Mutating a nanobody against a Bacteroidota antitoxin domain protein

The starting design was a 123-residue nanobody (VHH) that set its CDR2 and CDR3 loops against a largely helical patch of its target, an antitoxin Xre/MbcA/ParS-like toxin-binding domain-containing protein from Bacteroidota. Every structure and outcome here was computed, and none was measured.

Target sequence: MIKLEQYYPGDEEWTAFSTLYRSMPQLAVLTELKNRFLDESLVYVIVGIVGDAALAWAERKIPALDHLRPVDCVGNTGLERRLKTMLMRMG

Starting nanobody: EVQLVESGGGLVQPGGSLRLSCAASGFTLDEDDTIGWVRRAPGKGEELVARVATGYGFTYYADSVKGRFTISADISKNTAYLQMNSLRVEDTAVYYCARGLGTRPGPITADIWGQGTLVTVSS

Predicted starting complex, target first:
């Protein structure tokens, strides 16, 4: 199985991508996700792509994450890069 | 040639149903592909209606269609489907199937577009 973090294009690319979502309409779910994810750029992207289902989605085991949950990626640089790579492919 | 082949449009009364199909030709859909529908009504801009990617555990619906439309992808048949129920006059539009649909702010982008199919909802 190919590991998505191996395709991570770099922090500059992630920053450019995530900046696109900082102006998205605020949803009630945004506050709860900020409590779950230390990196706010992840929160803006997840809410922008997934919408009001973002909290439920972040708790699901995702095939493209080797069946990890998005919340399971917090605090590990490699797993966060895996999640960022997946999000850039989603959006 | 790489293309998306659409079918299933037509004329239907309000409250009726249609099923749109979008078959990949010249390439194979896989679980990482994002595929869905964009619609354009006369005098209006584009609206992302629905999209799915089975490998990402994610299905998107526009608020205007939630609860009425269902998108699915059958990778074994190389085809995506949009089931449209409880159709309203406001759903009248040309529906374009697309692969590689993004959710980025700004213009809707995709790397492969279908030819478009007209859906007319009228009494």
């Amino acid at each position: 199985m190919i590991k998505l973090e191996q395709y991570y294009p770099g922090d500059e690319e992630w920053t450019a991508f995530s900046t696109l979502y900082r102006s998205m309409p605020q949803l009630a779910v945004l506050t709860e996700l900020k409590n779950r994810f230390l990196d706010e750029s992840l929160v803006y992207v997840i809410v922008g792509i997934v919408g009001d289902a973002a909290l439920a989605w972040a708790e699901r085991k995702i095939p493209a994450l080797d069946h990890l949950r998005p919340v399971d990626c917090v605090g590990n640089t490699g797993l966060e890069r895996r999640l960022k790579t997946m999000l850039m492919r989603m959006g | 040639e790489v293309q998306l082949v659409e079918s299933g449009g037509g004329l239907v009364q309000p409250g009726g149903s249609l099923r749109l199909s979008c078959a990949a030709s010249g390439f194979t859909l896989d679980e990482d592909d994002t595929i869905g529908w964009v619609r354009r009504a006369p005098g209006k801009g584009e609206e992302l209606v629905a999209r799915v990617a089975t490998g990402y555990g994610f299905t998107y619906y526009a608020d205007s269609v939630k609860g009425r439309f269902t998108i699915s992808a059958d990778i074994s048949k190389n085809t995506a489907y949009l089931q449209m129920n409880s159709l309203r006059v406001e759903d009248t539009a040309v529906y374009y199937c697309a692969r590689g649909l993004g959710t980025r702010p700004g213009p809707i982008t995709a790397d492969i577009w279908g030819q478009g199919t007209l859906v007319t909802v009228s009494s």

Numbering runs sequentially along each chain, without an antibody scheme. In CDR2, the backbone of G55, Y56 and G57 hydrogen-bonded to target A64, W57 and R60, respectively, while Y56 and F58 covered hydrophobic surface around target M90. In CDR3, R104 reached the target's C-terminal G91, and P105 lay beside target Y21. Binder R51 bonded to the backbone of target M90, and framework K66 formed a salt bridge with target D52.

The first mutant combined T54->E and T103->W. T54 had only grazed target P63, and T103 target Y21, I49 and G91. Predicted affinity was about the same, so the parent sequence stayed. E54 remained peripheral. W103 leaned on target M24 and G48 and bonded through its backbone to Y21, but binder Y56 and R104 lost their packing with target R89 and L20, perhaps cancelling the gain.

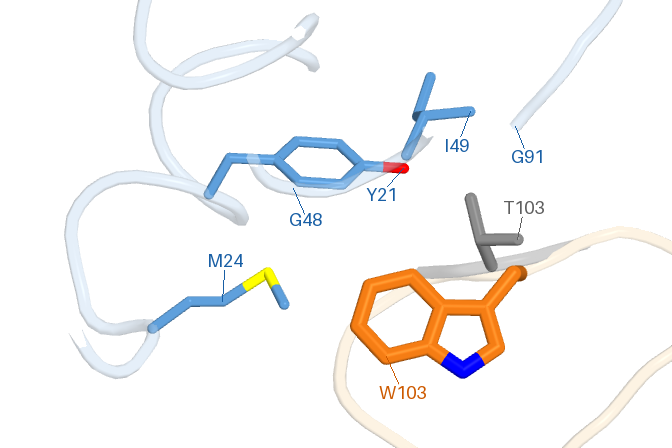
T103->W near target Y21, M24 and G48, with the old side chain gray, the new one orange and target residues blue. In every panel, a dashed line is a polar contact in that particular model; the description keeps to bonds found in a majority of the models.

Next came L101->D with R104->Y. L101 had skimmed target M90, whereas R104 had rested against target F17, L20 and G91 and bonded to the G91 backbone. The mutant was predicted to bind far worse and could not be placed reliably. Removing a positive charge and adding a negative one near the target's terminal carboxylate may both have hurt.

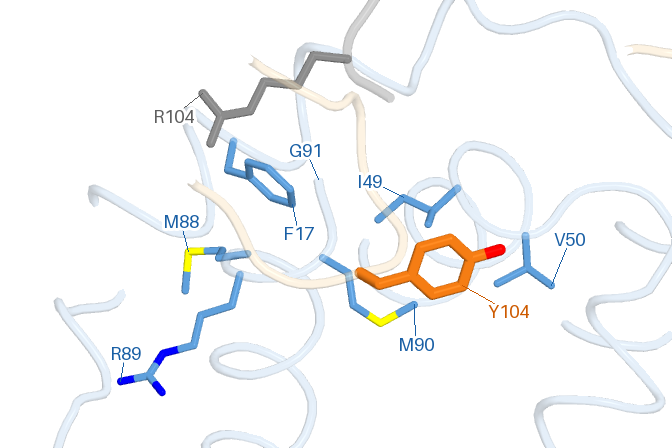
R104->Y laid onto the parent's pose, near target F17, M90 and G91.

Y56->L and R104->P changed both loops, replacing the ring that lay on target A64, M86, R89 and M90 and the arginine that held target G91. This was predicted to impair binding severely. No dependable pose emerged, plausibly because two anchors were disturbed at once.

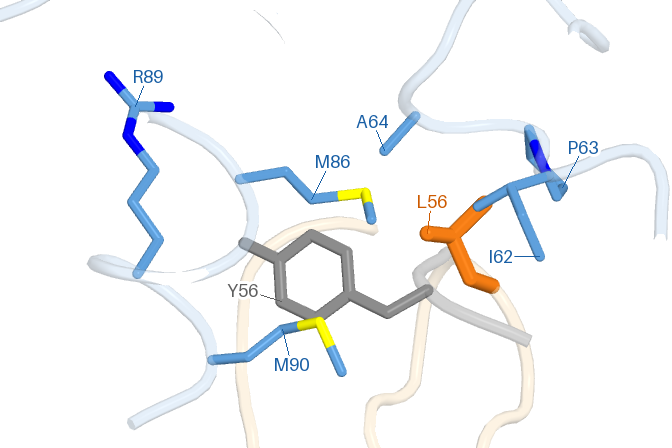
Y56->L laid onto the parent's pose, near target A64, M86, R89 and M90.

Y56->V removed the same ring, together with P105->V at the proline touching target L20, Y21 and M24. By the model, this mutant was much less likely to bind, and its placement was uncertain. Valine probably supplied neither tyrosine's reach nor proline's backbone restraint.

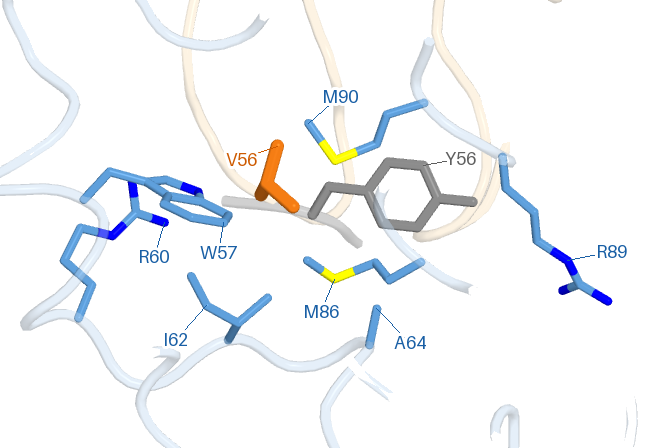
Y56->V among target W57, A64, M86 and M90.

Y56->E with R104->N put shorter polar residues at the contacts with target M86 and G91. Predicted affinity was far lower, with no trustworthy complex to inspect. A carboxylate would be expected to suit the target's methionines poorly, and asparagine lacks arginine's length and charge.

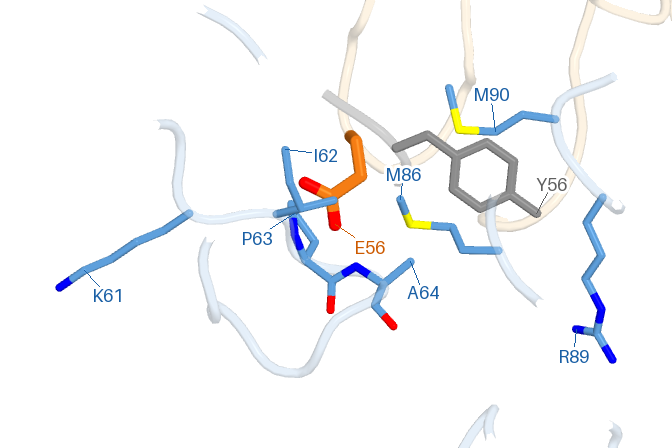
Y56->E laid onto the parent's pose, beside target A64, M86 and M90.

Y56->F trimmed the hydroxyl from the ring on target M86 and M90, while T103->W enlarged the light contact near target I49. The pair was predicted to bind far worse and gave no reliable pose. Since W103 had been tolerated alongside E54, suspicion fell on the missing hydroxyl, although the parent's contacts showed no hydrogen bond for it.

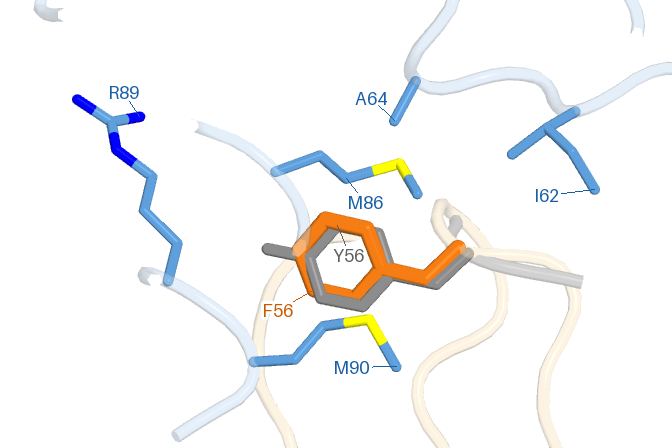
Y56->F beside target A64, M86, R89 and M90.

F58->L was paired with G102->K. F58 had covered target I49, V50 and M90, and G102 had just reached target G91. The mutant was predicted to bind better and became the parent sequence. L58 kept only the packing against target M90, while K102 brushed the target's M88 to G91. A positive charge near the C terminus may have helped, but neither mutation was tested alone.

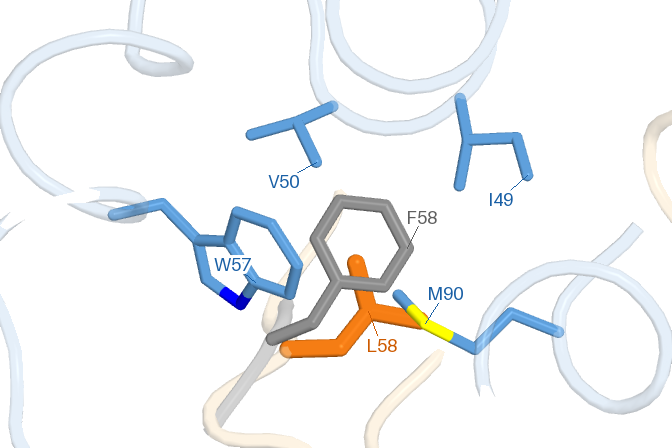
F58->L with target I49, V50, W57 and M90.

On that background came E31->I in CDR1 and P105->E. E31 had been at the fringe of target P63, and P105 sat on target L20 and Y21. Predicted affinity was lower. I31 stayed marginal, E105 scarcely met target L20, and binder R104 left target F17. Binder A53 and L58 gained contacts with target M90 and W57, which apparently did not make up for the loosened CDR3.

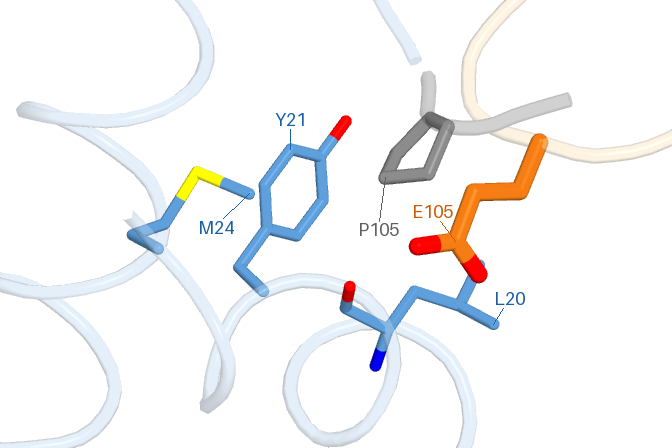
P105->E near target L20, Y21 and M24.

R104->I and P105->F replaced the pair that had covered target F17, L20, Y21 and G91. This was predicted to impair binding. I104 made a backbone-to-backbone bond with target G48, and F105 settled on target M24, P25 and G48. The loop had changed partners, and these were probably a poor exchange for the hold on target G91.

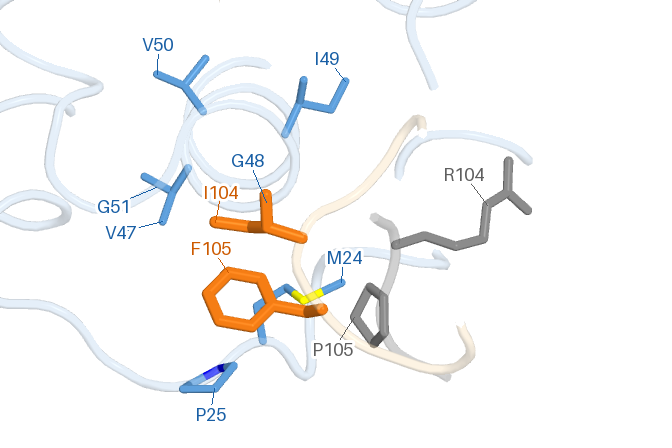
R104->I and P105->F near target M24, P25 and G48, with the old binder laid onto the new pose.

Another mutant carried G57->Y and P105->Y. The glycine's backbone had bonded to target R60, and the proline had met target L20 and Y21. It was predicted to bind worse. Y57 spread over target R60, I62 and P63 without that bond, Y105 retained only target L20, and L58 gained target W57. Added surface may have mattered less than the loop shapes that glycine and proline allowed.

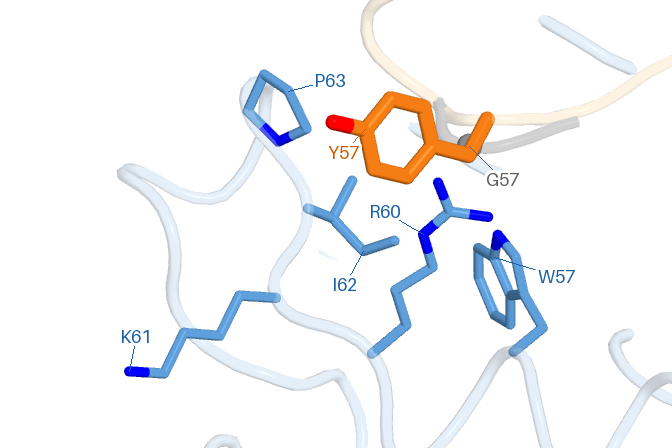
G57->Y beside target R60, I62 and P63.

G55->L and T103->I followed. G55 had shared a backbone bond with target A64, and T103 had lightly touched target Y21, M90 and G91. Predicted binding was essentially unchanged, and the parent sequence was kept. L55 preserved the bond and added packing on target P63 and A64, while I103 met target I49 and bonded through its backbone to Y21. Binder R104 lost target F17, but the contacts did not clearly explain the tie.

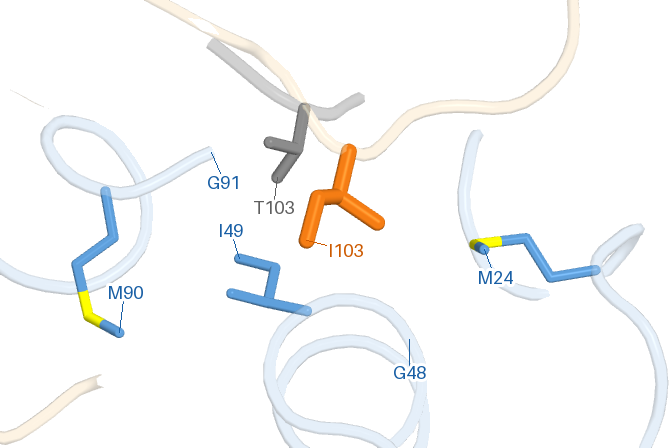
T103->I near target M24, I49 and M90.

Y56->I and P105->G altered the ring on target A64, M86 and M90 and the proline on target L20 and Y21. The model made this mutant less likely to bind. I56 kept its backbone bond to target W57 and its contact with both methionines but lost A64, and G105 hardly engaged. A restored salt bridge from K66 to target D52 and a bond from T103 to target G91 seemingly could not replace the lost packing.

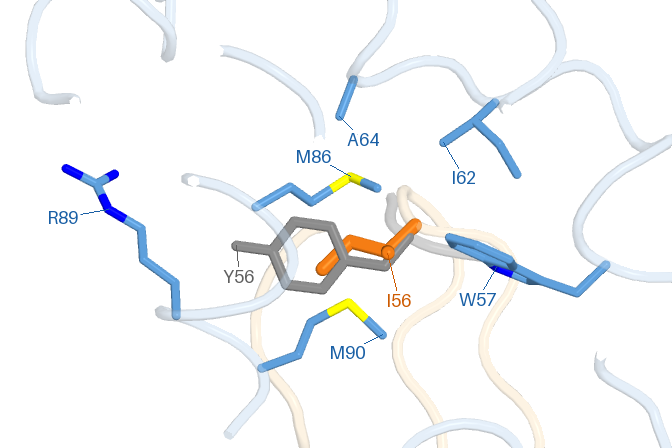
Y56->I among target W57, A64, M86 and M90.

Y56->M replaced the same ring, with K102->V at the lysine that skirted the target's last four residues. Predicted affinity was much lower, and no convincing pose was found. A flexible chain in place of a flat ring, the lost charge, or both could have been responsible.

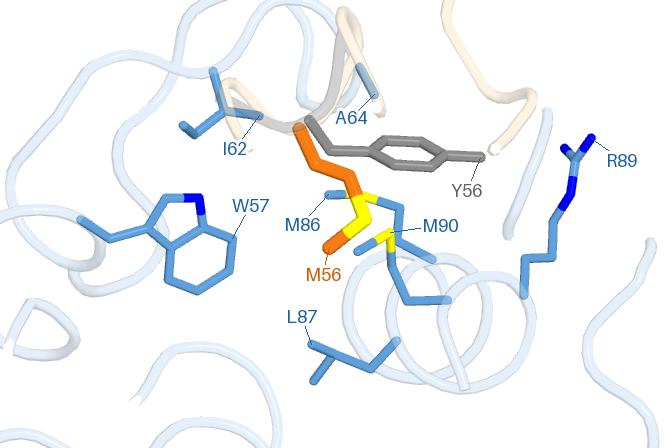
Y56->M with target A64, M86, L87 and M90.

G55->V and T103->F revisited the glycine bonded to target A64 and the threonine loosely adjoining target Y21, M90 and G91. They were predicted to improve binding, and both entered the parent sequence. V55 kept the bond and nestled against target A64. F103 lay on target I49 and M90 and formed a backbone-to-backbone bond with M90. Meanwhile, binder L58 shifted from target M90 to W57, binder R51 lost its bond, and R104 left target F17. A closer CDR3 grip on target M90 was a plausible reason, though V55 may have contributed.

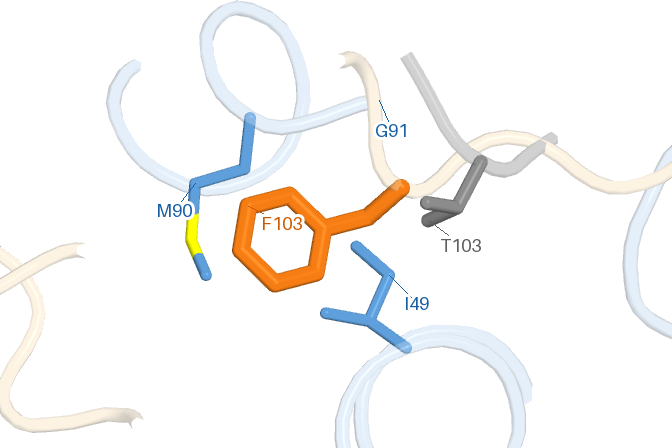
T103->F with target I49, M90 and G91.

Y56->R was then combined with K102->V. Y56 still lay on target A64, M86 and M90, and K102 now bonded to the backbone of target R89. The mutant was predicted to bind far worse, with no reliable placement. Arginine likely brought an unwelcome charge to hydrophobic surface, and valine has no side-chain hydrogen-bond donor.

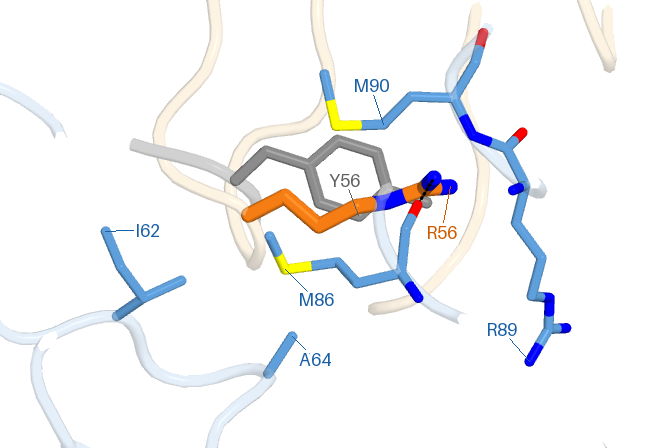
Y56->R near target A64, M86, R89 and M90.

F103->W and P105->N changed the ring on target I49 and M90 and the proline now on target Y21 and M24. Predicted affinity was lower. Both new residues made only glancing contact, and the backbone bond to target M90 disappeared, although V55, L58 and K102 gained packing. Tryptophan may have been too bulky for phenylalanine's niche, or losing proline may have unsettled the loop.

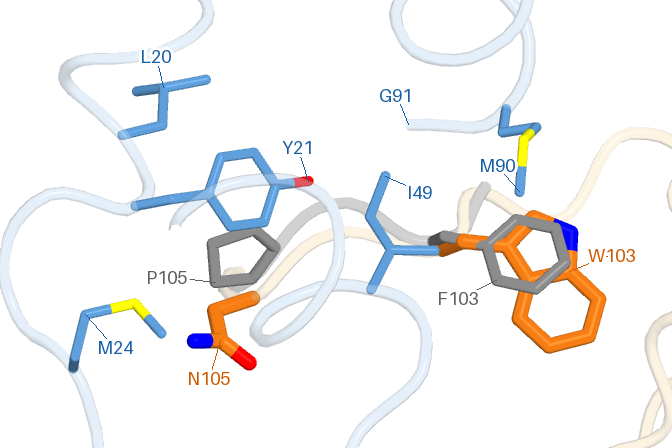
F103->W and P105->N near target Y21, M24, I49 and M90.

Y56->F with L58->F altered the tyrosine on target A64, M86 and M90 and the leucine on target V50 and W57. This was predicted to impair binding greatly. Yet F56 kept the tyrosine's contacts and added target R89, F58 covered target V50 and M90, and binder R51, K102 and R104 gained interactions. However, F103 lost both its packing and its bond with target M90. The larger residue at 58 may have competed for that methionine, but the contacts hardly explained so large a drop.

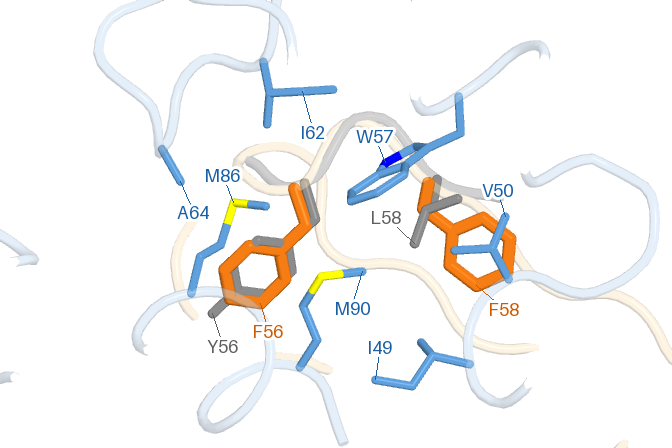
Y56->F and L58->F among target V50, W57, M86 and M90.

Y56->V and P105->V were tried again on this parent sequence, removing the ring from target M86 and M90 and the proline from target Y21 and M24. The mutant was again far less likely to bind, by the model, and had no credible pose. The intervening gains apparently could not compensate for losing both residues.

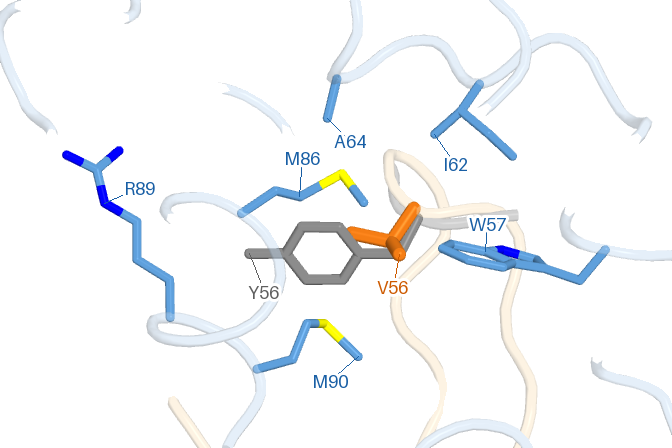
Y56->V beside target W57, A64, M86 and M90.

R51->F and A53->G changed two CDR2 residues that had no consistent contact with the target. The mutant was predicted to bind better and was kept. Neither new residue made steady contact either. Binder R104 took over target Y21 from P105, and L58 lost target W57. The contacts left the gain unexplained, though an indirect effect on loop shape was possible.

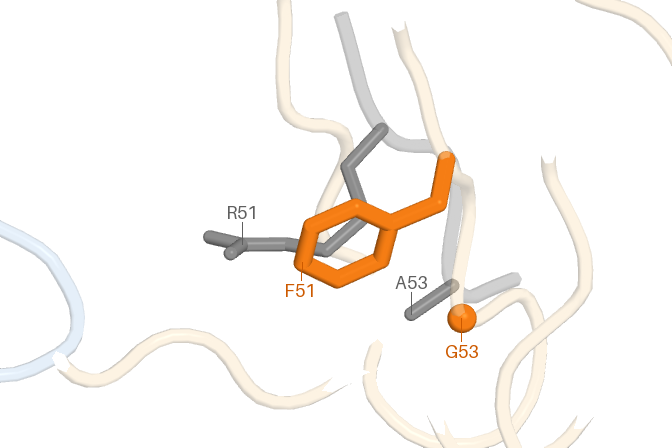
R51->F and A53->G, with no target residue close enough to be drawn.

That mutant was the best design overall, carrying R51->F, A53->G, G55->V, F58->L, G102->K and T103->F. It was predicted to bind far better than the start, with moderate confidence in the modelled interface.

Final nanobody: EVQLVESGGGLVQPGGSLRLSCAASGFTLDEDDTIGWVRRAPGKGEELVAFVGTVYGLTYYADSVKGRFTISADISKNTAYLQMNSLRVEDTAVYYCARGLKFRPGPITADIWGQGTLVTVSS

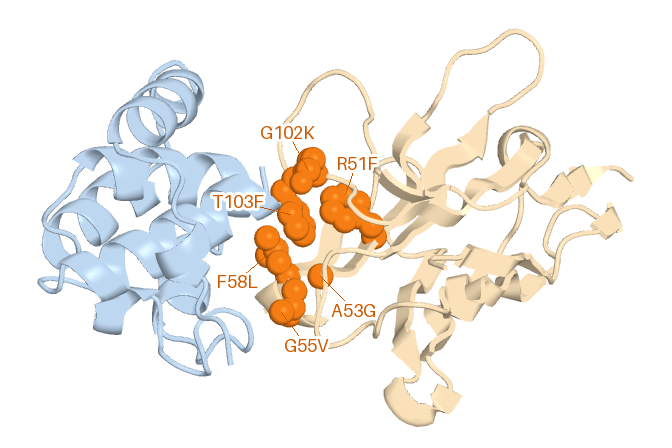
The whole final complex, with the target pale blue, the binder pale orange and side chains that differ from the start as orange spheres.

The predictions favored a binder that surrounded target M90 with hydrophobic side chains and secured them with backbone hydrogen bonds. In CDR2, that meant valine at 55 against target A64, tyrosine at 56 over target A64, M86 and M90, glycine at 57 bonded to target R60, and leucine at 58 on target V50, with F51 and G53 perhaps acting indirectly. In CDR3, it meant phenylalanine at 103 on target I49 and M90, flanked by positively charged K102 and R104 bonding to the backbone of target R89 and G91, and followed by proline at 105.

Because mutations came in pairs, these individual preferences remained inferences. Still, every mutant that replaced binder Y56, R104 or P105 had lower predicted affinity, even when tyrosine merely became phenylalanine. The predictions also argued against acidic residues near the target's methionines and C terminus, and against bulky replacements that gained surface at the cost of an existing hydrogen bond.